The binder covered a face of immunity protein 10, from a betaproteobacterial polymorphic toxin system, where several strands and their neighbouring loops exposed aromatic and methionine side chains beside a cluster of charges. The structures and outcomes described here were computed rather than measured, and are plausible but unverified predictions.

Target sequence: MHLHTKISFSAFDERYEMAFLYCYDKQKNYCFSLSRLPDEDYIEIMVLDQVIHRVQDLDFRLQADNILVCLDNATAAELDHIAEYRIQFQLPEESRDSLIAALQAIFAGKQGLQIDGTYLTK

Starting sequence of the 79-residue minibinder: MKINLEKLTEEEQVEEFKELVKRADEAIEDKDISPEEKEELGDLFKEFLKVADNVDPEFGAAIYIVVYKLGKDLGISLN

Computed backbone of the complex, before any changes:
């Protein structure tokens, strides 16, 4: 699935006490989100409205202007049967470190986060 | 019942949301929520979903994520 989204994120919002990434494609009316609470040992995936599944690890790659997410077939079946997401987004350069911090908080103690060298350019 | 969220400042909306989350978390811990409380929490959740597109984007995203998570944990359909 190819999404063109706005993104919202936080490494740990003191108001809500969670790390999250929220990607919404208005034209498709489709959301993809990740969240992590500090007391939980899983990453929570939400797609669409209220379609939720919890995973221990997640294949997630951040590139210069897109995100690639690969789900195994069991995880995709618990959601909406989509195993691969390409999420196209735009982000100001000054917000790049904040997005990295949010993803590092979501994936704390977990495997599957890859931050591409093309994203890390100064 | 009946807080009109649109008449509140965003700071007031955040405080109401935090109280709603606390109330919902306590209901989940009790594991014995009445149908009346389930309906009331569902109505409050729907009120926050109505304003989610009109608030700060980080707050709006938090509303969607948290409300849908709590709704699932409480067995409340929000579609």
């Amino acid at each position: 699935m190819h999404l063109h989204t706005k993104i919202s994120f936080s490494a740990f919002d003191e108001r809500y006490e969670m790390a999250f990434l929220y990607c919404y494609d208005k034209q498709k009316n489709y959301c993809f989100s990740l969240s992590r609470l500090p007391d939980e040992d899983y990453i929570e995936i939400m797609v669409l409205d209220q379609v939720i599944h919890r995973v221990q690890d997640l294949d997630f790659r951040l590139q210069a202007d897109n995100i690639l997410v690969c789900l195994d077939n069991a995880t995709a079946a618990e959601l909406d049967h989509i195993a691969e997401y390409r999420i196209q987004f735009q982000l100001p350069e000054e917000s790049r470190d904040s997005l990295i911090a949010a993803l590092q908080a979501i994936f704390a103690g977990k495997q599957g986060l890859q931050i591409d060298g093309t994203y890390l350019t100064k | 019942m009946k807080i009109n969220l649109e008449k509140l400042t965003e700071e007031e909306q955040v405080e109401e949301f935090k109280e709603l989350v606390k109330r919902a978390d306590e209901a989940i811990e009790d594991k014995d929520i009445s149908p009346e409380e389930k309906e009331e929490l569902g109505d409050l959740f729907k009120e926050f979903l109505k304003v989610a597109d009109n608030v700060d984007p980080e707050f709006g995203a938090a509303i969607y994520i948290v409300v849908y998570k709590l709704g699932k944990d409480l067995g409340i359909s929000l579609n």

The binder's third helix lay across the target's M18, F20 and Y22 and continued toward its E44, M46 and R54. The first helix touched the target loop bearing R15 and Y16, and the binder's C-terminal tail ran past the target's Q50. Each candidate carried mutations in the binder and was compared with the best design so far.

With K69→R in place, predicted binding stayed level. Arginine at this third-helix position kept lysine's salt bridges to the target's E40 and E44, and likewise sat near the positive target residue R54. The chemistry had hardly changed, and the starting design was retained.

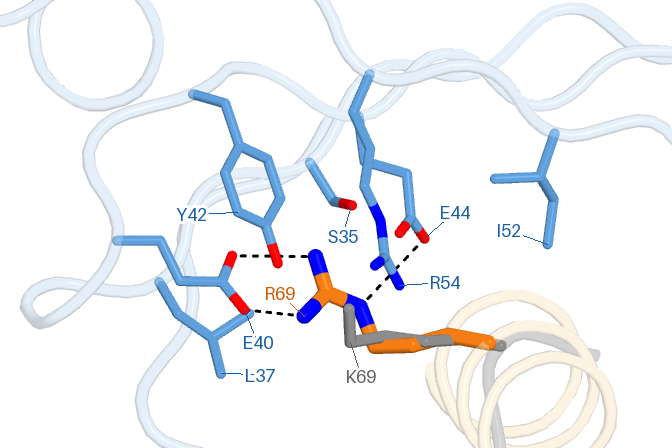
K69→R beside target E40, E44 and R54, with the old side chain in gray, the new one in orange and target residues in blue. Here and below, any dashes link polar atoms that lie close in one sampled model; some don't hold up in repeat predictions, and the text doesn't count them.

When K69→F was introduced, modelled binding was severely weakened. No reliable bound arrangement emerged, so the new contacts could not be read. A rigid, nonpolar ring was presumably ill suited to the target's charged patch around E44.

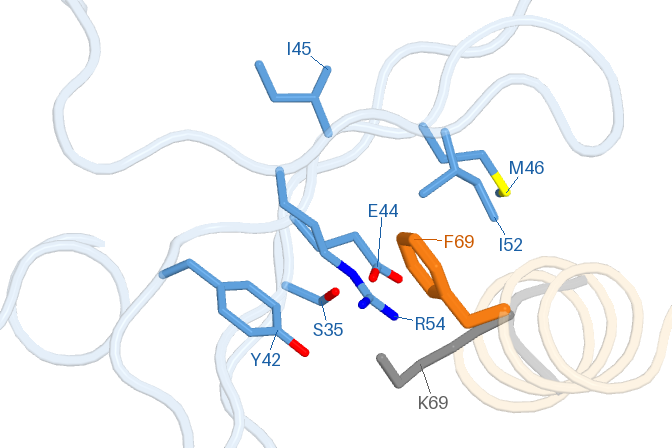
K69→F laid onto the earlier design's pose, near target S35, E44, M46 and R54.

E58→V was tried next, and binding held steady in the model. Near the start of the third helix, glutamate had faced the like-charged target residue D13, whereas valine rested against the target's F20. The exchange looked favorable, but the binder's F17 lost contact with target Y16, and the mutation was not kept at this stage.

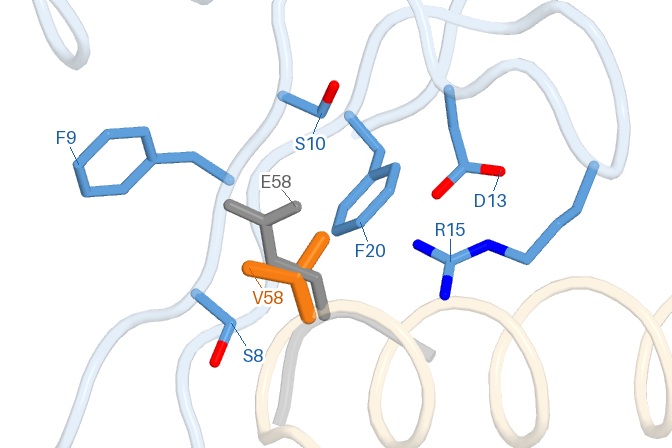
E58→V near target D13 and F20.

With D73→S, the binder was expected to bind just as before. The third helix lost its salt bridge to the target's R54, and serine found no lasting partner. Around target Y16, the binder's V21 and V66 took over from F17, F59 and A62. The salt bridge appeared dispensable, although this rearrangement may have masked a cost.

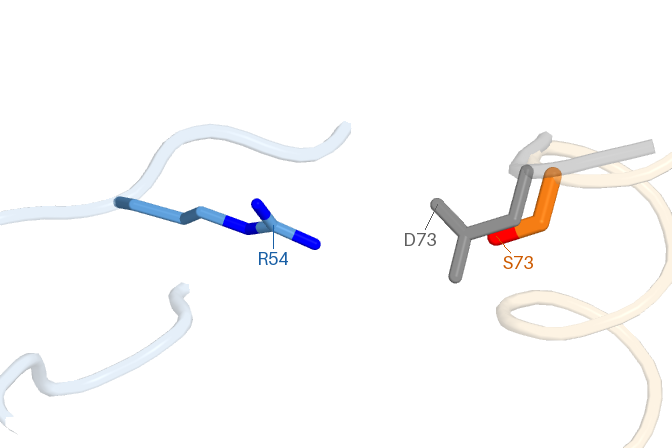
D73→S opposite target R54.

Together, E58→V and Y64→K seemed to enhance predicted affinity. Valine again traded the repulsion from target D13 for contact with target F20, while lysine, further along the helix, leaned on target Y22 as tyrosine had. Since E58→V alone had been neutral, the gain probably required Y64→K, by itself or in combination, though the contacts did not show why. This candidate became the best design so far, and both mutations were carried forward.

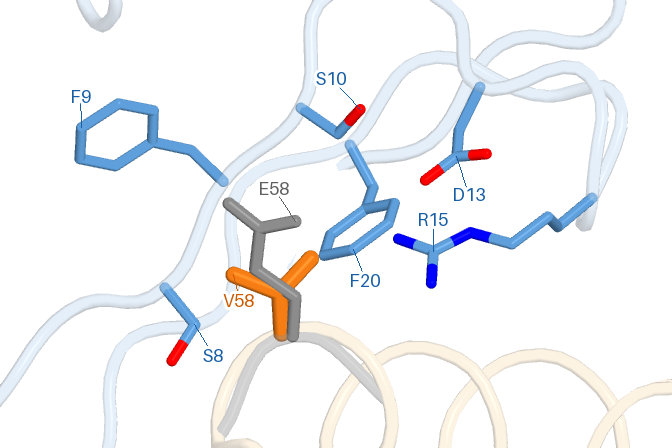
E58→V, one of the paired mutations, near target D13 and F20.

With P57→L in place, predicted binding fell. Both side chains only grazed the target's S8, but at the far end of the interface the binder's I76 and L78 lost their backbone hydrogen bonds to target Q50, and its N79 lost one to the backbone of target D49. Proline often suits the start of a helix, and its removal may have shifted how this one lay.

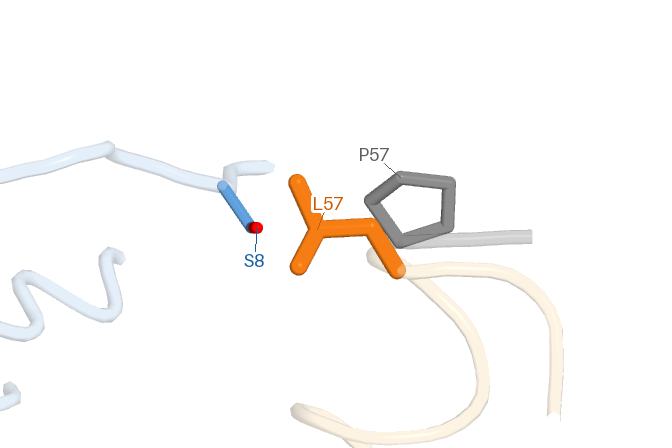
P57→L near target S8.

When A62→V was introduced, computed binding was essentially unchanged. Alanine, on the binding face of the third helix, already touched the target's Y16 and F20, and valine additionally reached its D13 and M18. There was apparently room for a slightly larger group but no reward for it, and alanine remained.

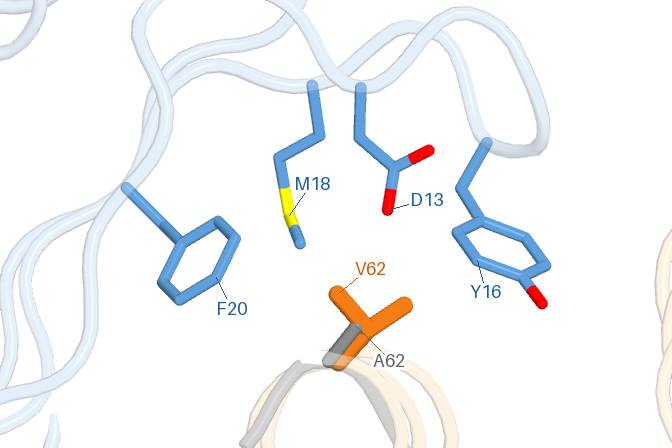
A62→V among target D13, Y16, M18 and F20.

Y68→N was tried, and binding dropped in the model. Late in the third helix, tyrosine had spanned the target's M46, D49 and Q50. Asparagine still touched M46 and hydrogen-bonded to the backbone of D49, but it lost Q50, and the tail's hydrogen bonds to the target disappeared too. The large ring may have been holding this corner of the interface together.

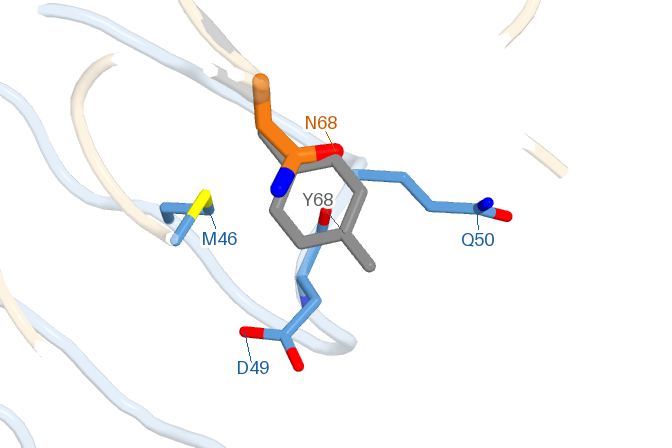
Y68→N beside target M46, D49 and Q50.

With I65→F, the binder was expected to bind far less avidly. Isoleucine had sat in the middle of the interface, against the target's M18, F20, Y22 and S33. Phenylalanine yielded no credible complex, probably because its ring was too bulky to let the helix settle onto the strands.

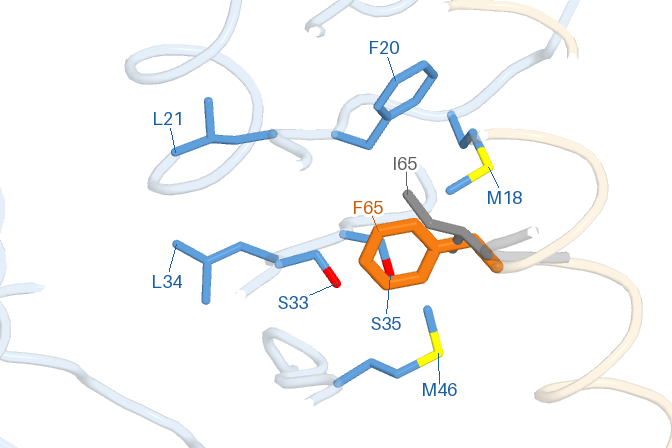
I65→F near target M18, F20, S33 and M46.

The pair V58→S and I76→A seemed to diminish predicted affinity. Serine only brushed the target's F20, against which valine had packed. In the tail, alanine made no stable contact, and the links to target Q50 and D49 were lost. Either reduction in hydrophobic bulk could have been responsible.

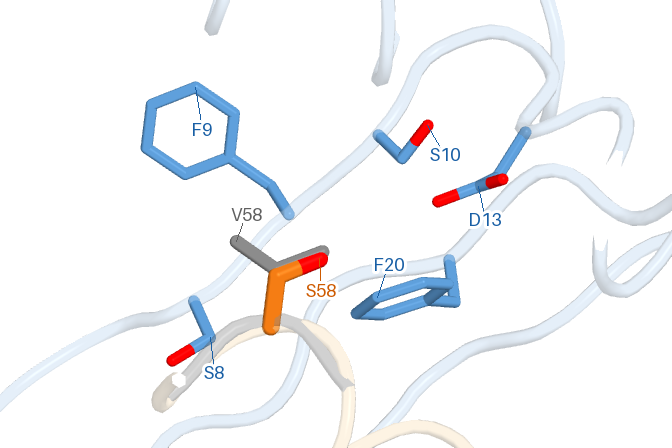
V58→S, one of the paired mutations, near target S8, F9, D13 and F20.

With S77→K in place, predicted binding stayed level. This tail residue scarcely reached the target's Q50 in either form, and the binder's N79 ceased to pack against target D49 at no evident cost. The side chain probably faced mostly solvent, and serine was kept.

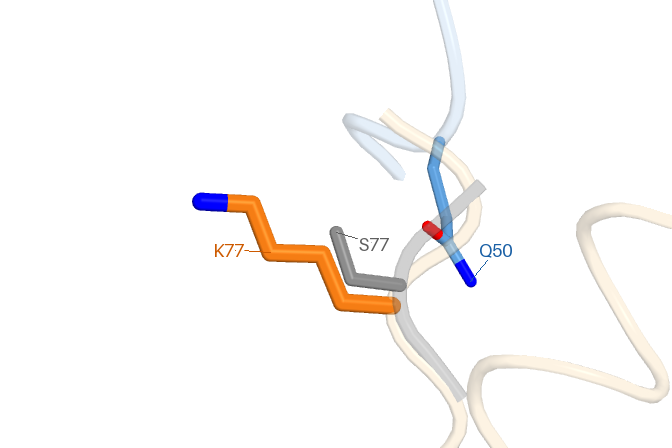
S77→K near target Q50.

When V58→F and N79→K were introduced together, modelled binding was weakened. Phenylalanine lay against the target's S8 and F9 instead of its F20. At the binder's C-terminus, lysine gave up asparagine's hydrogen bond to the backbone of target D49 and formed no salt bridge in return. This candidate alone could not apportion the loss.

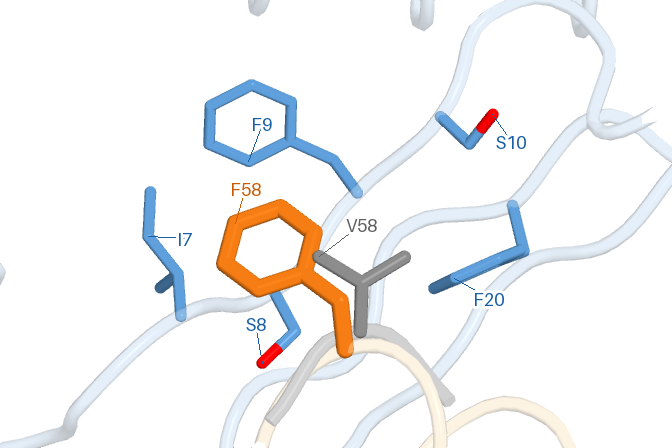
V58→F, one of the paired mutations, near target S8, F9 and F20.

A61→M was tried with K69→A, and binding dropped sharply in the model, leaving no dependable pose. Alanine 61 had fitted closely against the target's F20 and Y22, where methionine may have found no room. Shortening residue 69 also removed the side chain that reached the target's charged patch. Neither mutation was tested alone.

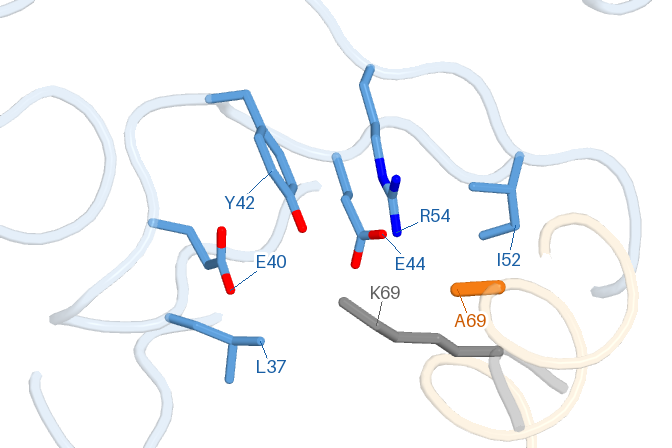
K69→A, one of the paired mutations, near target E40, E44 and R54.

With V58→F alone, the binder was expected to bind less avidly. The ring again turned to the target's S8 and F9, the binder's A61 lost contact with target F20, and the tail's backbone bonds to target Q50 broke. An oversized residue here seemed to unseat the helix, which could account for the earlier loss without N79→K.

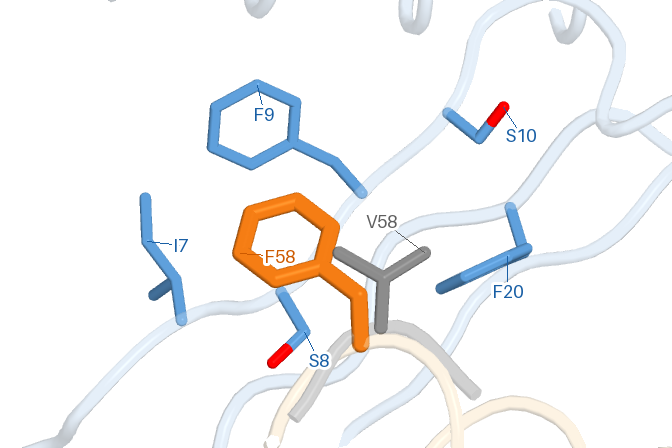
V58→F near target S8, F9 and F20.

Y68→L seemed to diminish predicted affinity. Leucine still touched the target's M46, D49 and Q50, yet the hydrogen bond from this position's backbone to Q50 was lost, as were those made by the tail. With a polar and a hydrophobic substitute both falling short, tyrosine's size and shape appeared to matter more than hydrophobicity alone.

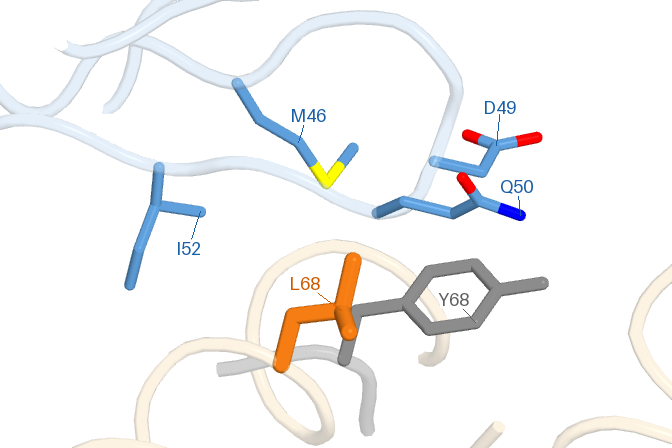
Y68→L beside target M46, D49, Q50 and I52.

With K69→E in place, predicted binding stayed level. Glutamate now lay against the like-charged target residue E44, but formed a salt bridge with target R54, which had opposed lysine. Because this patch offered both signs, reversing the charge probably just exchanged one attraction and one repulsion for others. The mutation was not kept.

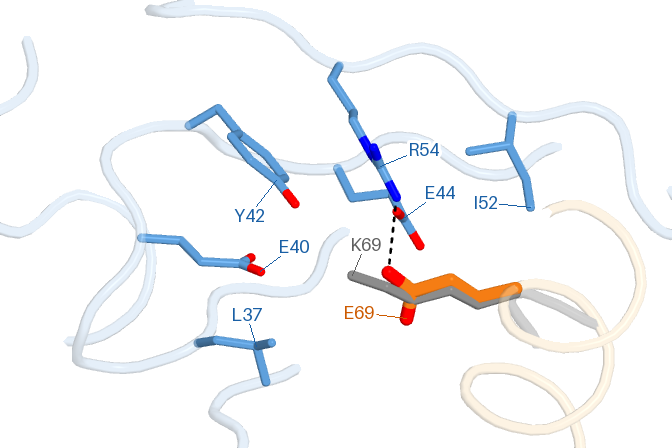
K69→E near target E40, E44 and R54.

When K69→R was introduced again, now alongside V58 and K64, modelled binding improved. Arginine kept the salt bridge to the target's E44, gave up the one to its E40, and hydrogen-bonded to its S35. That bond had been absent when the same mutation was neutral in the starting design, so the benefit may have depended on how the helix was seated. This became the best design so far.

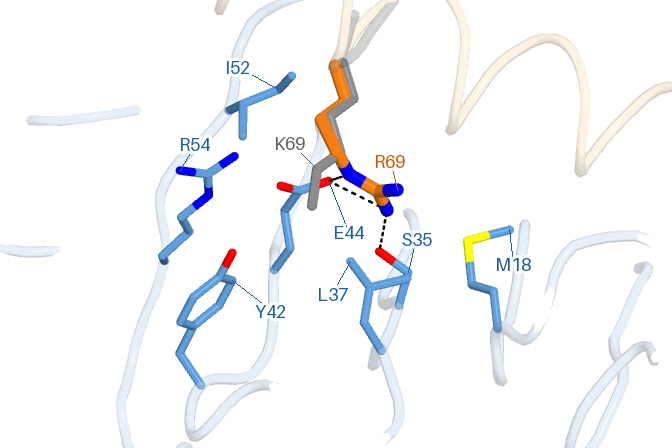
K69→R near target S35, E44 and R54.

F59→W was tried, and binding rose in the model. Early in the third helix, tryptophan lay against the target's Y16 as phenylalanine had, plausibly covering it with a broader surface. The binder's L78 and N79 also gained packing against target Q50 and D49, respectively, while its K64 left target Y22. The mutation was retained.

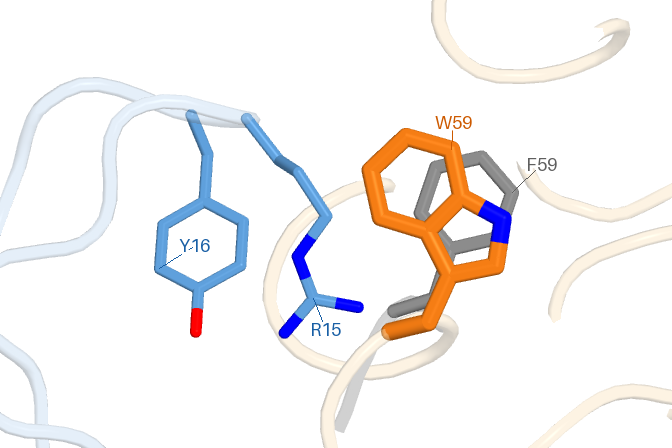
F59→W beside target R15 and Y16.

This last candidate was the best overall. It carried E58→V, F59→W, Y64→K and K69→R, had a confidently modelled interface, and was predicted to bind far better than the starting design.

Final sequence: MKINLEKLTEEEQVEEFKELVKRADEAIEDKDISPEEKEELGDLFKEFLKVADNVDPVWGAAIKIVVYRLGKDLGISLN

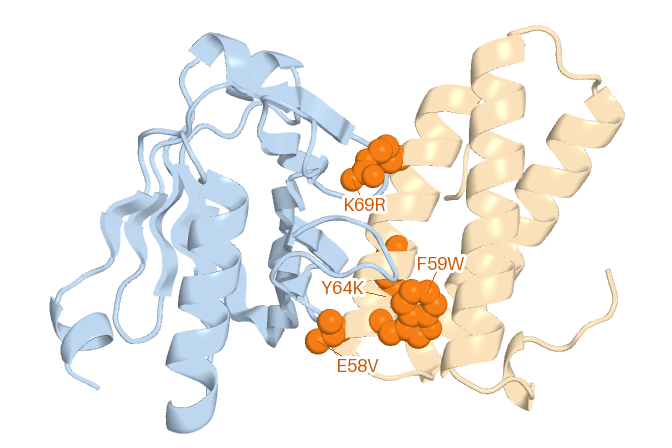
The final complex, with the target in pale blue, the binder in pale orange and the side chains that differ from the start as orange spheres.

Overall, the predictions favored a helix fitted closely to the target's M18, F20 and Y22, with isoleucine at binder position 65, alanine at 61, and alanine or valine at 62. They favored valine at 58, combined with lysine at 64, and disfavored phenylalanine at either 58 or 65. Large aromatic residues were preferred toward the edges, with tryptophan at 59 against target Y16 and tyrosine at 68 across target M46, D49 and Q50. Position 69 suited a charged side chain, ideally arginine reaching target E44 and S35, and did not tolerate phenylalanine. The predictions also favored keeping proline at 57 and the backbone hydrogen bonds from binder positions 76 and 78 to target Q50, since every posed candidate that lost those bonds was expected to bind less well.